Side-chain replacements in a nanobody designed against an EthD family reductase

The target is an EthD family reductase from Alphaproteobacteria, possibly one domain of it.

Target sequence: MLTLCAYYEGDVPEGDRQRFDDHVRNIHLPLVARYPGLHSLRYHRGTPWNGAGPDHYLAFELGFASRADFDRAMASDIRRQAREDVGNFLPLFRGTVRHVLHETDDIPVPG

Starting nanobody, numbered sequentially along the chain: EVQLVESGGGVVQPGGSLRLSCVASRIDLKDRIMAWYRQTPGNQRDWLATISMAGRTTYADSVKGRFTVSRDNAKNTVYLQMNSLRPEDTALYYCRDLFDNYWGQGTLVTVSS

Here is the predicted structure of the unmutated complex.
């Protein structure tokens, strides 16, 4: 399984936060959810750990069952539309977006 | 290395107009979403306008109707046309590549009587 993560390292000024969050949740993520070959989509909001952080304002997690599914998604018109949509919210974000591609193995949790 | 260079700033009277340019090297702007920001002393950079790869534009409420962003991909350049300028538009103006977070050095605009 491949997992593509986008880490939003920074913040959104208070006056823009609701506009940013609403667009991401209600417009951008539904568009990403339409990627062909996408197996799973998770949206993480940073929260403090031991009184520190969070290091990321938010993160997207896109799961793919295979390299072929990943390649199909990356070449798709839906992905092109999602890249265009970035211009509607990313200008409000103060920081950087880092993409990391993982090879992911699920480890069974004993029941 | 990628460079974004703004130009076209200067001193203008209220109600006047200026056109800013952002010329890029070592990056192809046709594949980028580009944005303009401005900064006053002691404050963070404020977003003004964005132009997408397909040419779709969006604007902050403070400049909507007065500022127009455009691009000329053949010249690898993004423009900001600023009309009906006000004293509160006085700032250092920056262009930005959203995908790789490159910034220019800024060009100063002063609107004064």

No experiments stand behind the structures or binding outcomes described here; all are predictions.

Round 1 combines Ser52 to Thr, Leu98 to Ile and Asp100 to His. Once these are adopted, the binder is predicted to bind more tightly. In CDR2, Thr52 keeps serine's hydrogen bond to target Glu84. In CDR3, Ile98 adds target Leu90 to leucine's contact with target Pro91, plausibly a better hydrophobic fit, while position 100 stays unengaged. Binder Phe99 trades target Arg83 and Val86 for target His99. No replacement can be credited alone, and all three enter the current lead.

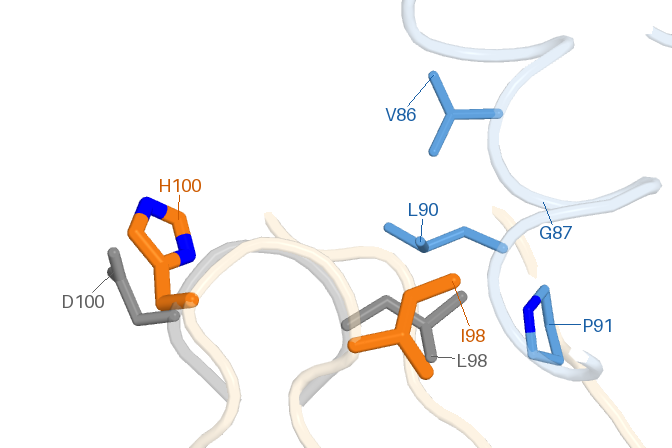
Leu98 to Ile and Asp100 to His, with old side chains gray, new ones orange and target residues, including Leu90 and Pro91, blue. Dashes in these pictures mark polar contacts in a single prediction; the text goes by what most predictions agree on, which may be fewer bonds.

In round 2, should Ile33 to Phe and Ile98 to Gln be adopted, the target is expected to be held far more weakly. Ile33, in CDR1, rests against Val86 and Gly87 of a target helix. An aromatic ring may crowd that spot, and glutamine brings a polar amide to the greasy patch at target Leu90 and Pro91. The variant cannot be placed reliably, so both explanations are conjecture.

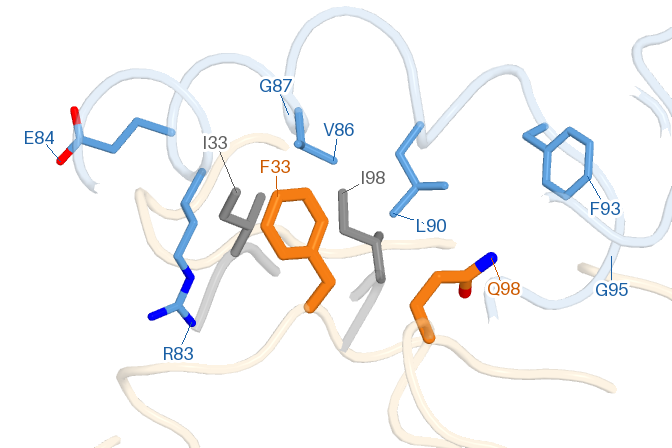
Ile33 to Phe and Ile98 to Gln, with target Val86, Gly87 and Leu90.

Round 3 assesses Thr52 to Gln, Arg96 to Phe and Phe99 to Tyr, and predicted binding is much weaker than the current lead's. The variant gives up threonine's short reach to target Glu84 and a CDR3 arginine that grazes target Leu90, Pro91, Phe93 and Gly95. No dependable complex emerges to show what the new side chains do.

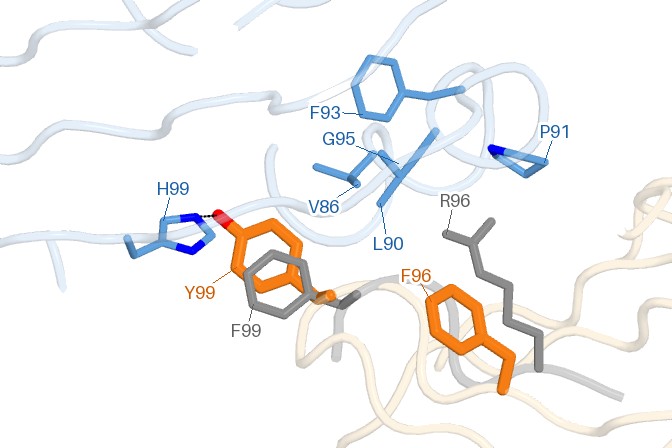
Phe99 to Tyr and Arg96 to Phe, with target Leu90, Phe93 and His99.

In the presence of Gly55 to Leu and Phe99 to Met, in round 4, modelled binding appears enhanced. Flexible, nonpolar Met99 settles against target Val86 and Leu90, whereas phenylalanine lay against target His99, and binder Thr52 nestles closer to target Glu84. Position 55, in CDR2, has no stable contact before or after. The hydrophobic fit may help, but the effects are not separated. Both replacements are carried forward.

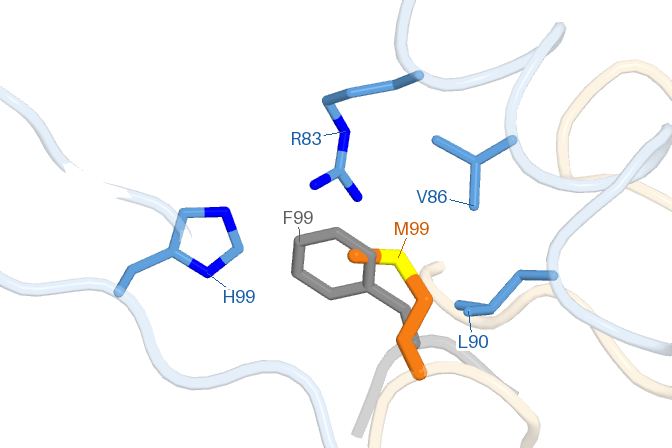
Phe99 to Met, with target Val86, Leu90 and His99.

As a result of Arg96 to Gln and Ile98 to Thr, in round 5, much predicted affinity is lost. In the current lead, Arg96 donates a hydrogen bond to the backbone of target Phe93, and Ile98 covers target Leu90 and Pro91. Glutamine may fall short and threonine may be too polar, although the variant's placement is too uncertain to tell.

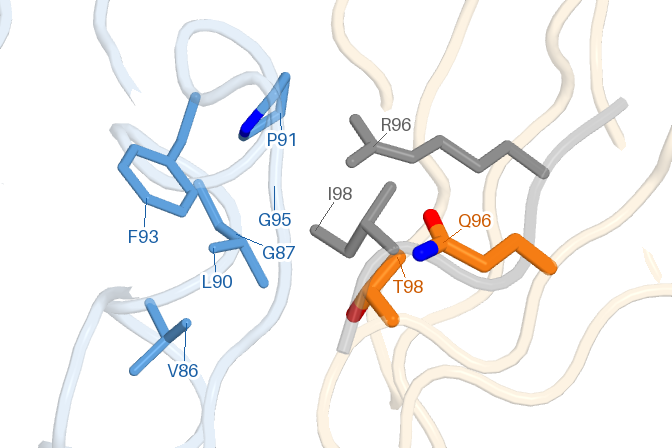
Ile98 to Thr and Arg96 to Gln, with target Leu90, Pro91 and Phe93.

For round 6, Arg32 to Glu with Met99 to Phe, the affinity prediction is an improvement over the current lead. The restored ring lies against target Arg83 and Val86, where methionine touched Val86 and Leu90. Binder Tyr37, in the framework, gains contact with target Pro91, and binder Asn101 bonds to the backbone of target Gly95. Position 32, in CDR1, stays unengaged, though its charge reversal might suit the target's arginines. Since leaving and restoring phenylalanine both accompany gains, neither round ranks it against methionine. Both replacements join the current lead.

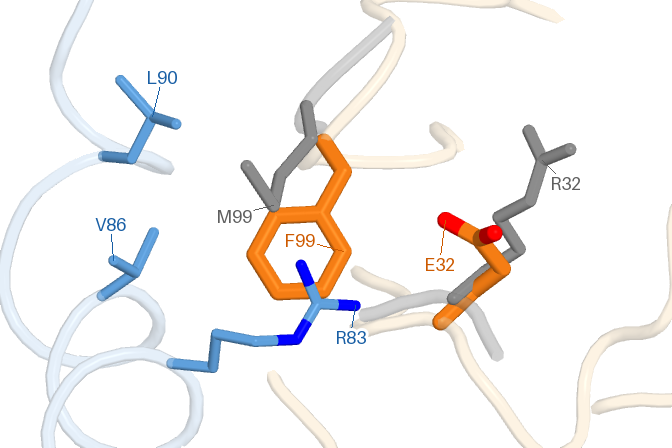
Met99 to Phe and Arg32 to Glu, with target Arg83, Val86 and Leu90.

Round 7 introduces Ile33 to Gly, Arg56 to Gln and Asn101 to Gln, and the binder is predicted to bind far more loosely. Glycine removes the side chain covering target Val86 and Gly87. Arg56, in CDR2, had bonded to target Asn88 and the Glu84 backbone, and Asn101 had met the target strand at Gly95 and Thr96. Disturbing these sites together may explain why no credible binding mode is found.

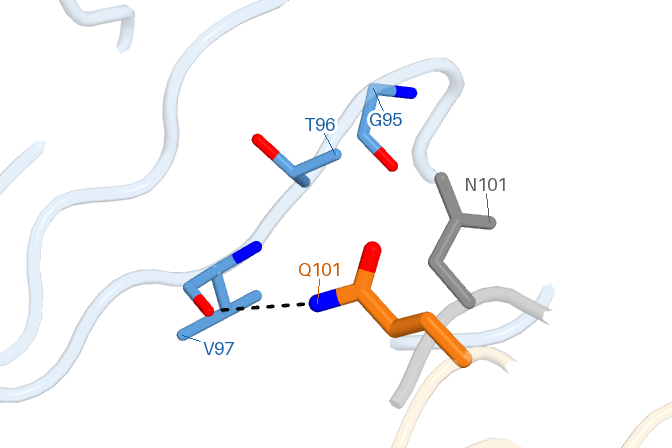
Asn101 to Gln, with target Gly95, Thr96 and Val97.

Should round 8's Arg96 to Val and Ile98 to Val be adopted, the computed hold on the target will be much weaker. Val98 retains isoleucine's contacts with target Leu90 and Pro91, but Val96 makes no lasting contact. The arginine had bonded to the backbone of target Pro91, Phe93 and Gly95, despite the like charge of target Arg94 nearby. A long hydrogen-bond donor suits backbone carbonyls, making its removal the likelier cause.

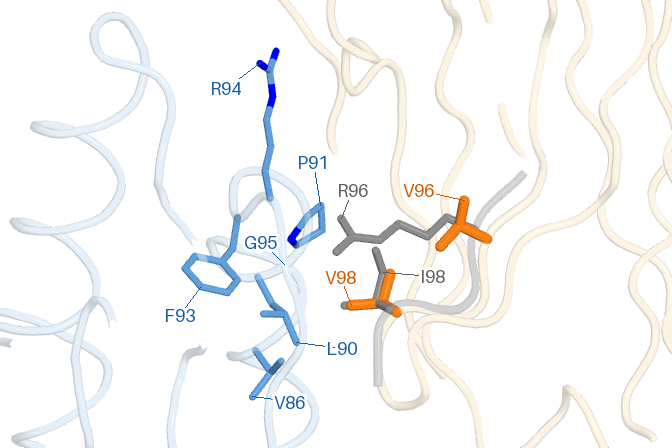
Ile98 to Val and Arg96 to Val, with target Pro91, Phe93 and Gly95.

Round 9 assesses Ala54 to Thr and Asn101 to Tyr, for which predicted binding is weaker than the current lead's. Thr54, in CDR2, bonds to target Glu84, as alanine's backbone did. Tyr101 leans on target Gly95 and Thr96 without asparagine's hydrogen bond, and binder Arg96 lets go of target Phe93 and Gly95. A new salt bridge from binder Asp46 to target Arg94 apparently does not compensate.

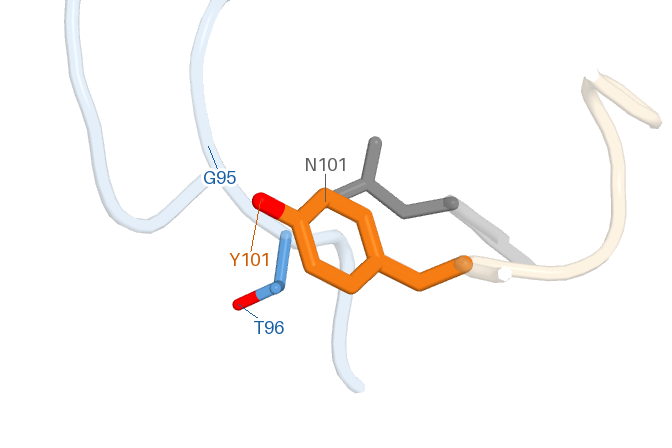
Asn101 to Tyr, with target Gly95 and Thr96.

With Arg96 to Asn and Phe99 to Asp, in round 10, modelled binding appears greatly diminished. Asp99 forms salt bridges with target Arg79 and Arg83, but short Asn96 loses the target backbone. The binder shifts, and its Tyr37 leaves target Pro91. Charge pairing seems a poor exchange for the ring and the backbone bonds.

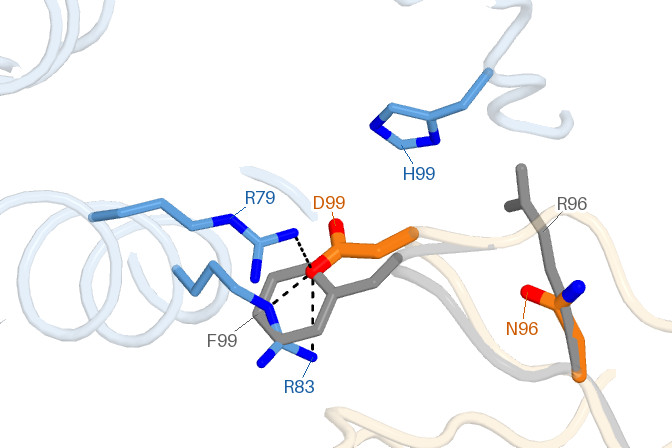
Phe99 to Asp and Arg96 to Asn, the old binder laid onto the new pose, with target Arg79, Arg83 and His99.

As a result of Thr52 to Val and Arg56 to Ile, in round 11, predicted affinity drops sharply. Valine mimics threonine's shape and still touches target Glu84, but has no hydroxyl to bond with it. Ile56 loses arginine's bonds to target Asn88 and the Glu84 backbone. This polar stretch of helix probably needs hydrogen-bonding partners.

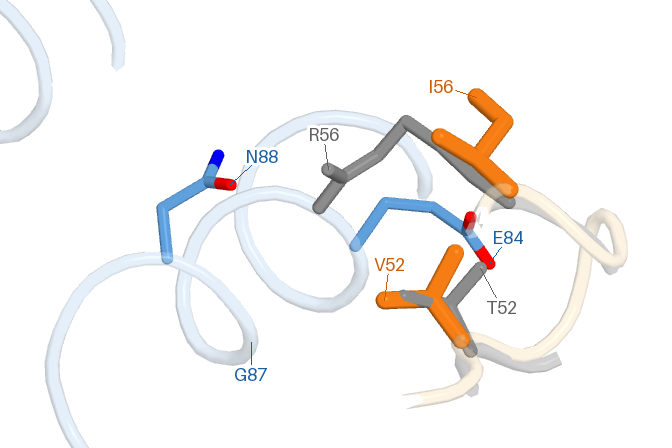
Thr52 to Val and Arg56 to Ile, with target Glu84, Gly87 and Asn88.

For round 12, Thr52 to Leu, Arg96 to Phe and Phe99 to Tyr, the affinity prediction is a steep decline from the current lead. Leucine cannot bond to target Glu84, nor can phenylalanine reproduce arginine's bonds to the target backbone. The complex is again too uncertain to interpret, so tyrosine's own effect beside target Arg83 and Val86 is unknown.

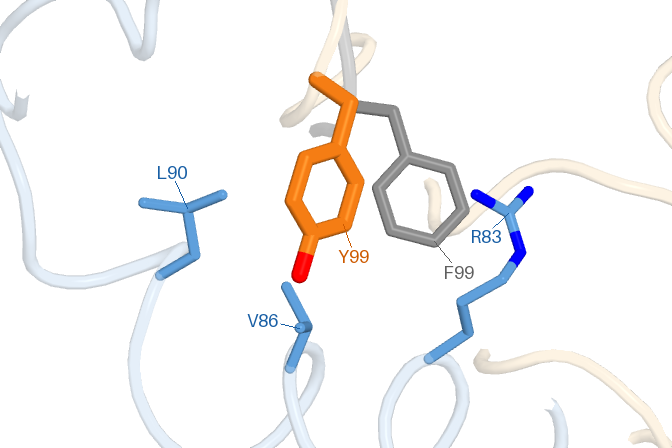
Phe99 to Tyr, the variant laid onto the earlier design's pose, with target Arg83, Val86 and Leu90.

Once Arg96 to Gly and Phe99 to His are adopted in round 13, the binder is expected to bind much more loosely. Gly96 has no side chain to reach the target backbone, and the histidine sits against target Leu90 and Val97 instead of Arg83 and Val86. Binder Tyr37 loses target Pro91 and binder Thr50 loses target Gly87, suggesting a wider loosening.

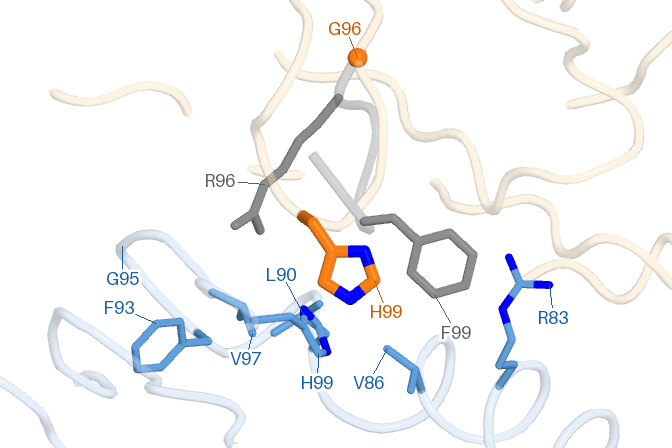
Phe99 to His and Arg96 to Gly, with target Leu90, Gly95 and Val97.

In round 14, should Arg96 to Leu and Phe99 to His be adopted, the target is predicted to be held far more weakly. The histidine now bonds to target Arg83, and binder Asp31 and Glu32 pair with target Arg80 and Arg83, respectively. Yet Leu96 is unengaged, and Tyr37 and Thr50 lose the same contacts. Nonpolar bulk seemingly cannot replace arginine's donor groups.

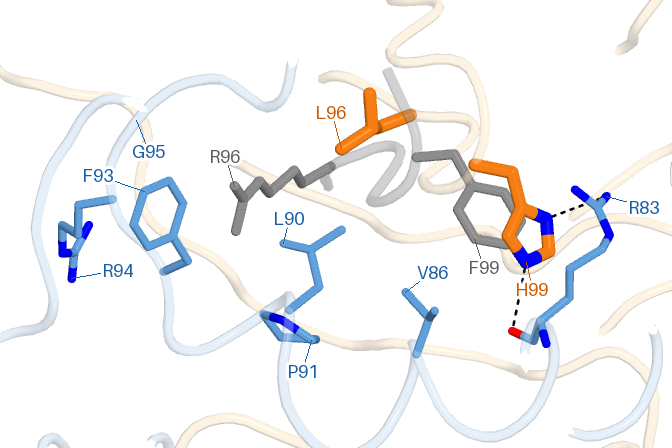
Phe99 to His and Arg96 to Leu, with target Arg83, Phe93 and Gly95.

Round 15 assesses Ala54 to Gln and Phe99 to Gln, and computed binding is far below the current lead's. Gln54 preserves alanine's contacts with target Glu84, including the backbone hydrogen bond. Gln99 only brushes target Arg83, Leu90 and Val97. With binder Arg96 retained, this suggests that nonpolar bulk at position 99 matters in itself.

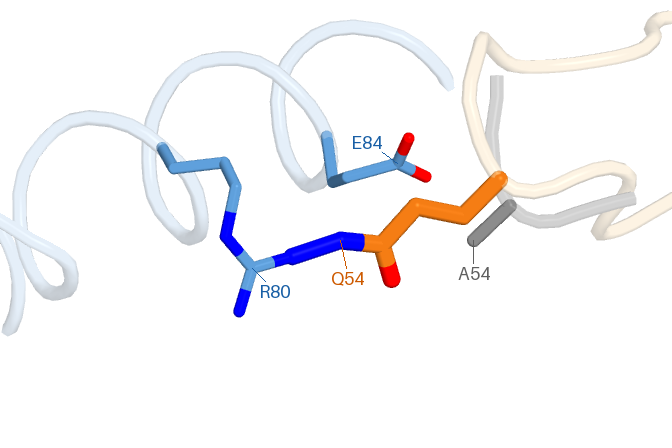
Ala54 to Gln, with target Arg80 and Glu84.

In the presence of Arg96 to Thr and Phe99 to Ser, in round 16, modelled binding appears much reduced. Ser99 bonds to target Arg83 and, through its backbone, to target His99, but no longer covers target Val86. The new threonine finds no stable partner, the binder moves, and its Tyr37 releases target Pro91. Both side chains are probably too short for their predecessors' roles.

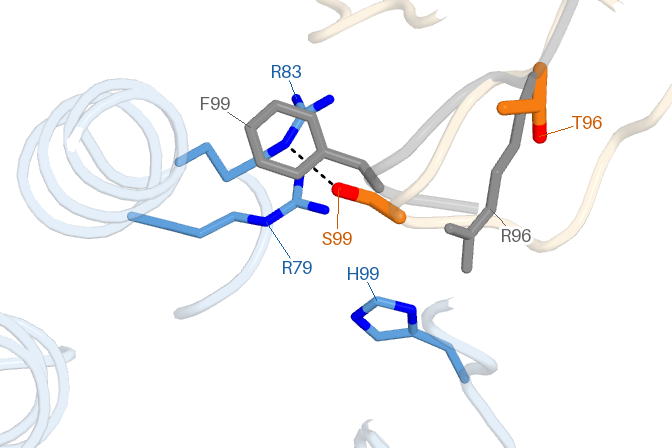
Phe99 to Ser and Arg96 to Thr, the old binder laid onto the new pose, with target Arg79, Arg83 and His99.

As a result of Ile33 to Thr and Phe99 to Ala, in round 17, much predicted affinity is lost. Both original side chains touched target Val86, whereas Thr33 merely skims target Gly87 and Ala99 target Leu90. Shrinking them together likely leaves this nonpolar face of the helix poorly buried.

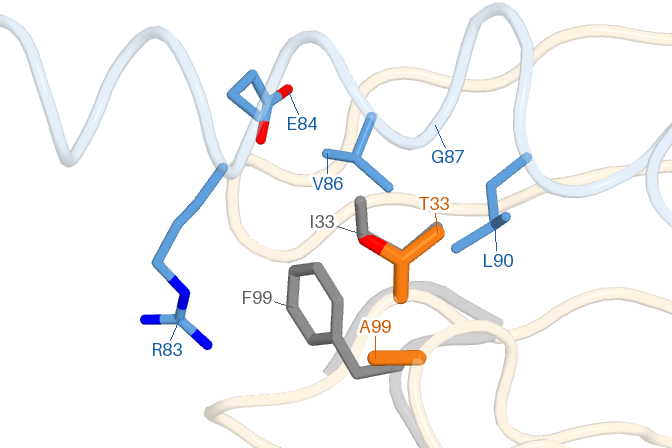
Ile33 to Thr and Phe99 to Ala, with target Val86, Gly87 and Leu90.

For round 18, Thr50 to Ser, Thr52 to Gly and Ala54 to Ile, the affinity prediction is a large decline. Lacking threonine's methyl group, Ser50 hardly reaches target Gly87 and Pro91, and Gly52 forfeits the hydrogen bond to target Glu84. Ile54 keeps alanine's contacts, so the trimmed threonines are the likelier cause. Binder Arg96 also loses target Phe93 and Gly95.

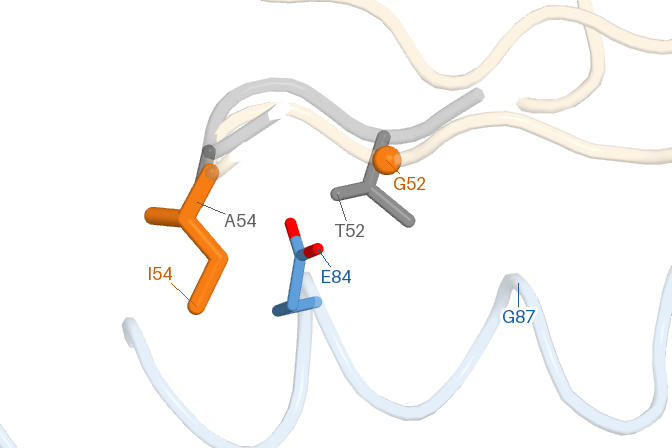
Ala54 to Ile and Thr52 to Gly, with target Glu84 and Gly87.

Once Ile33 to Val, Arg56 to Leu and Phe99 to Glu are adopted in round 19, the binder is predicted to bind far more loosely. Glu99 keeps the ring's neighbors and adds a salt bridge to target Arg83. However, Val33 slips off target Val86, and Leu56 loses arginine's bonds to target Glu84 and Asn88. Those losses may outweigh the charge pair, or glutamate may itself be unwelcome beside a valine.

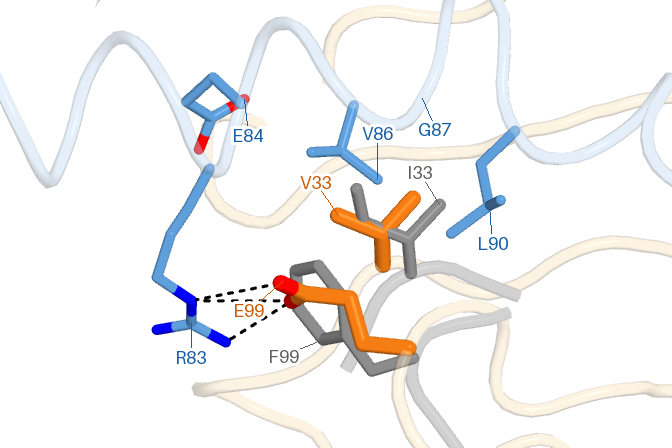
Phe99 to Glu and Ile33 to Val, with target Arg83, Val86 and Gly87.

The best design overall comes from round 6. It carries Arg32 to Glu, Ser52 to Thr, Gly55 to Leu, Leu98 to Ile and Asp100 to His, has a confidently modelled interface, and is predicted to bind far better than the start. Contacts do not explain any contribution from positions 32, 55 or 100.

Final sequence: EVQLVESGGGVVQPGGSLRLSCVASRIDLKDEIMAWYRQTPGNQRDWLATITMALRTTYADSVKGRFTVSRDNAKNTVYLQMNSLRPEDTALYYCRDIFHNYWGQGTLVTVSS

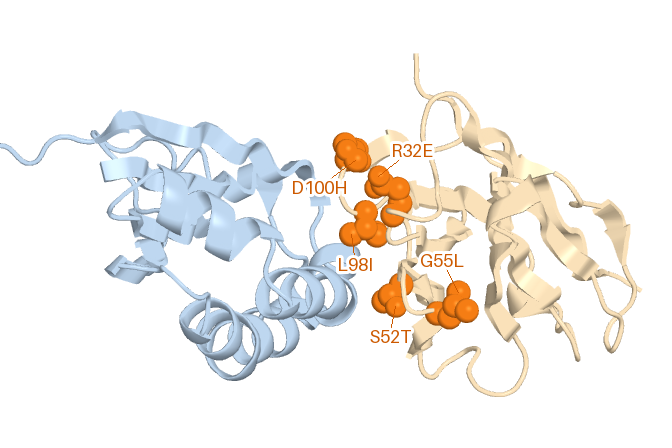
The whole final complex, target pale blue and binder pale orange, with side chains that differ from the start as orange spheres.

Although every round mixes replacements, the predictions favor a consistent pattern. The target's Val86, Gly87, Leu90 and Pro91 call for nonpolar cover from binder Ile33, Ile98 and phenylalanine or methionine at 99, supported by Tyr37, Trp47 and Thr50. Target Glu84 and Asn88 call for hydrogen-bond donors: a small hydroxyl at binder position 52 and arginine at 56. The target backbone from Pro91 to Gly95 is best met by binder Arg96, with Asn101 alongside; every variant lacking that arginine fares far worse. The predictions disfavor shrinking the nonpolar side chains, making the donors hydrophobic, or trading these contacts for salt bridges to the target's arginines.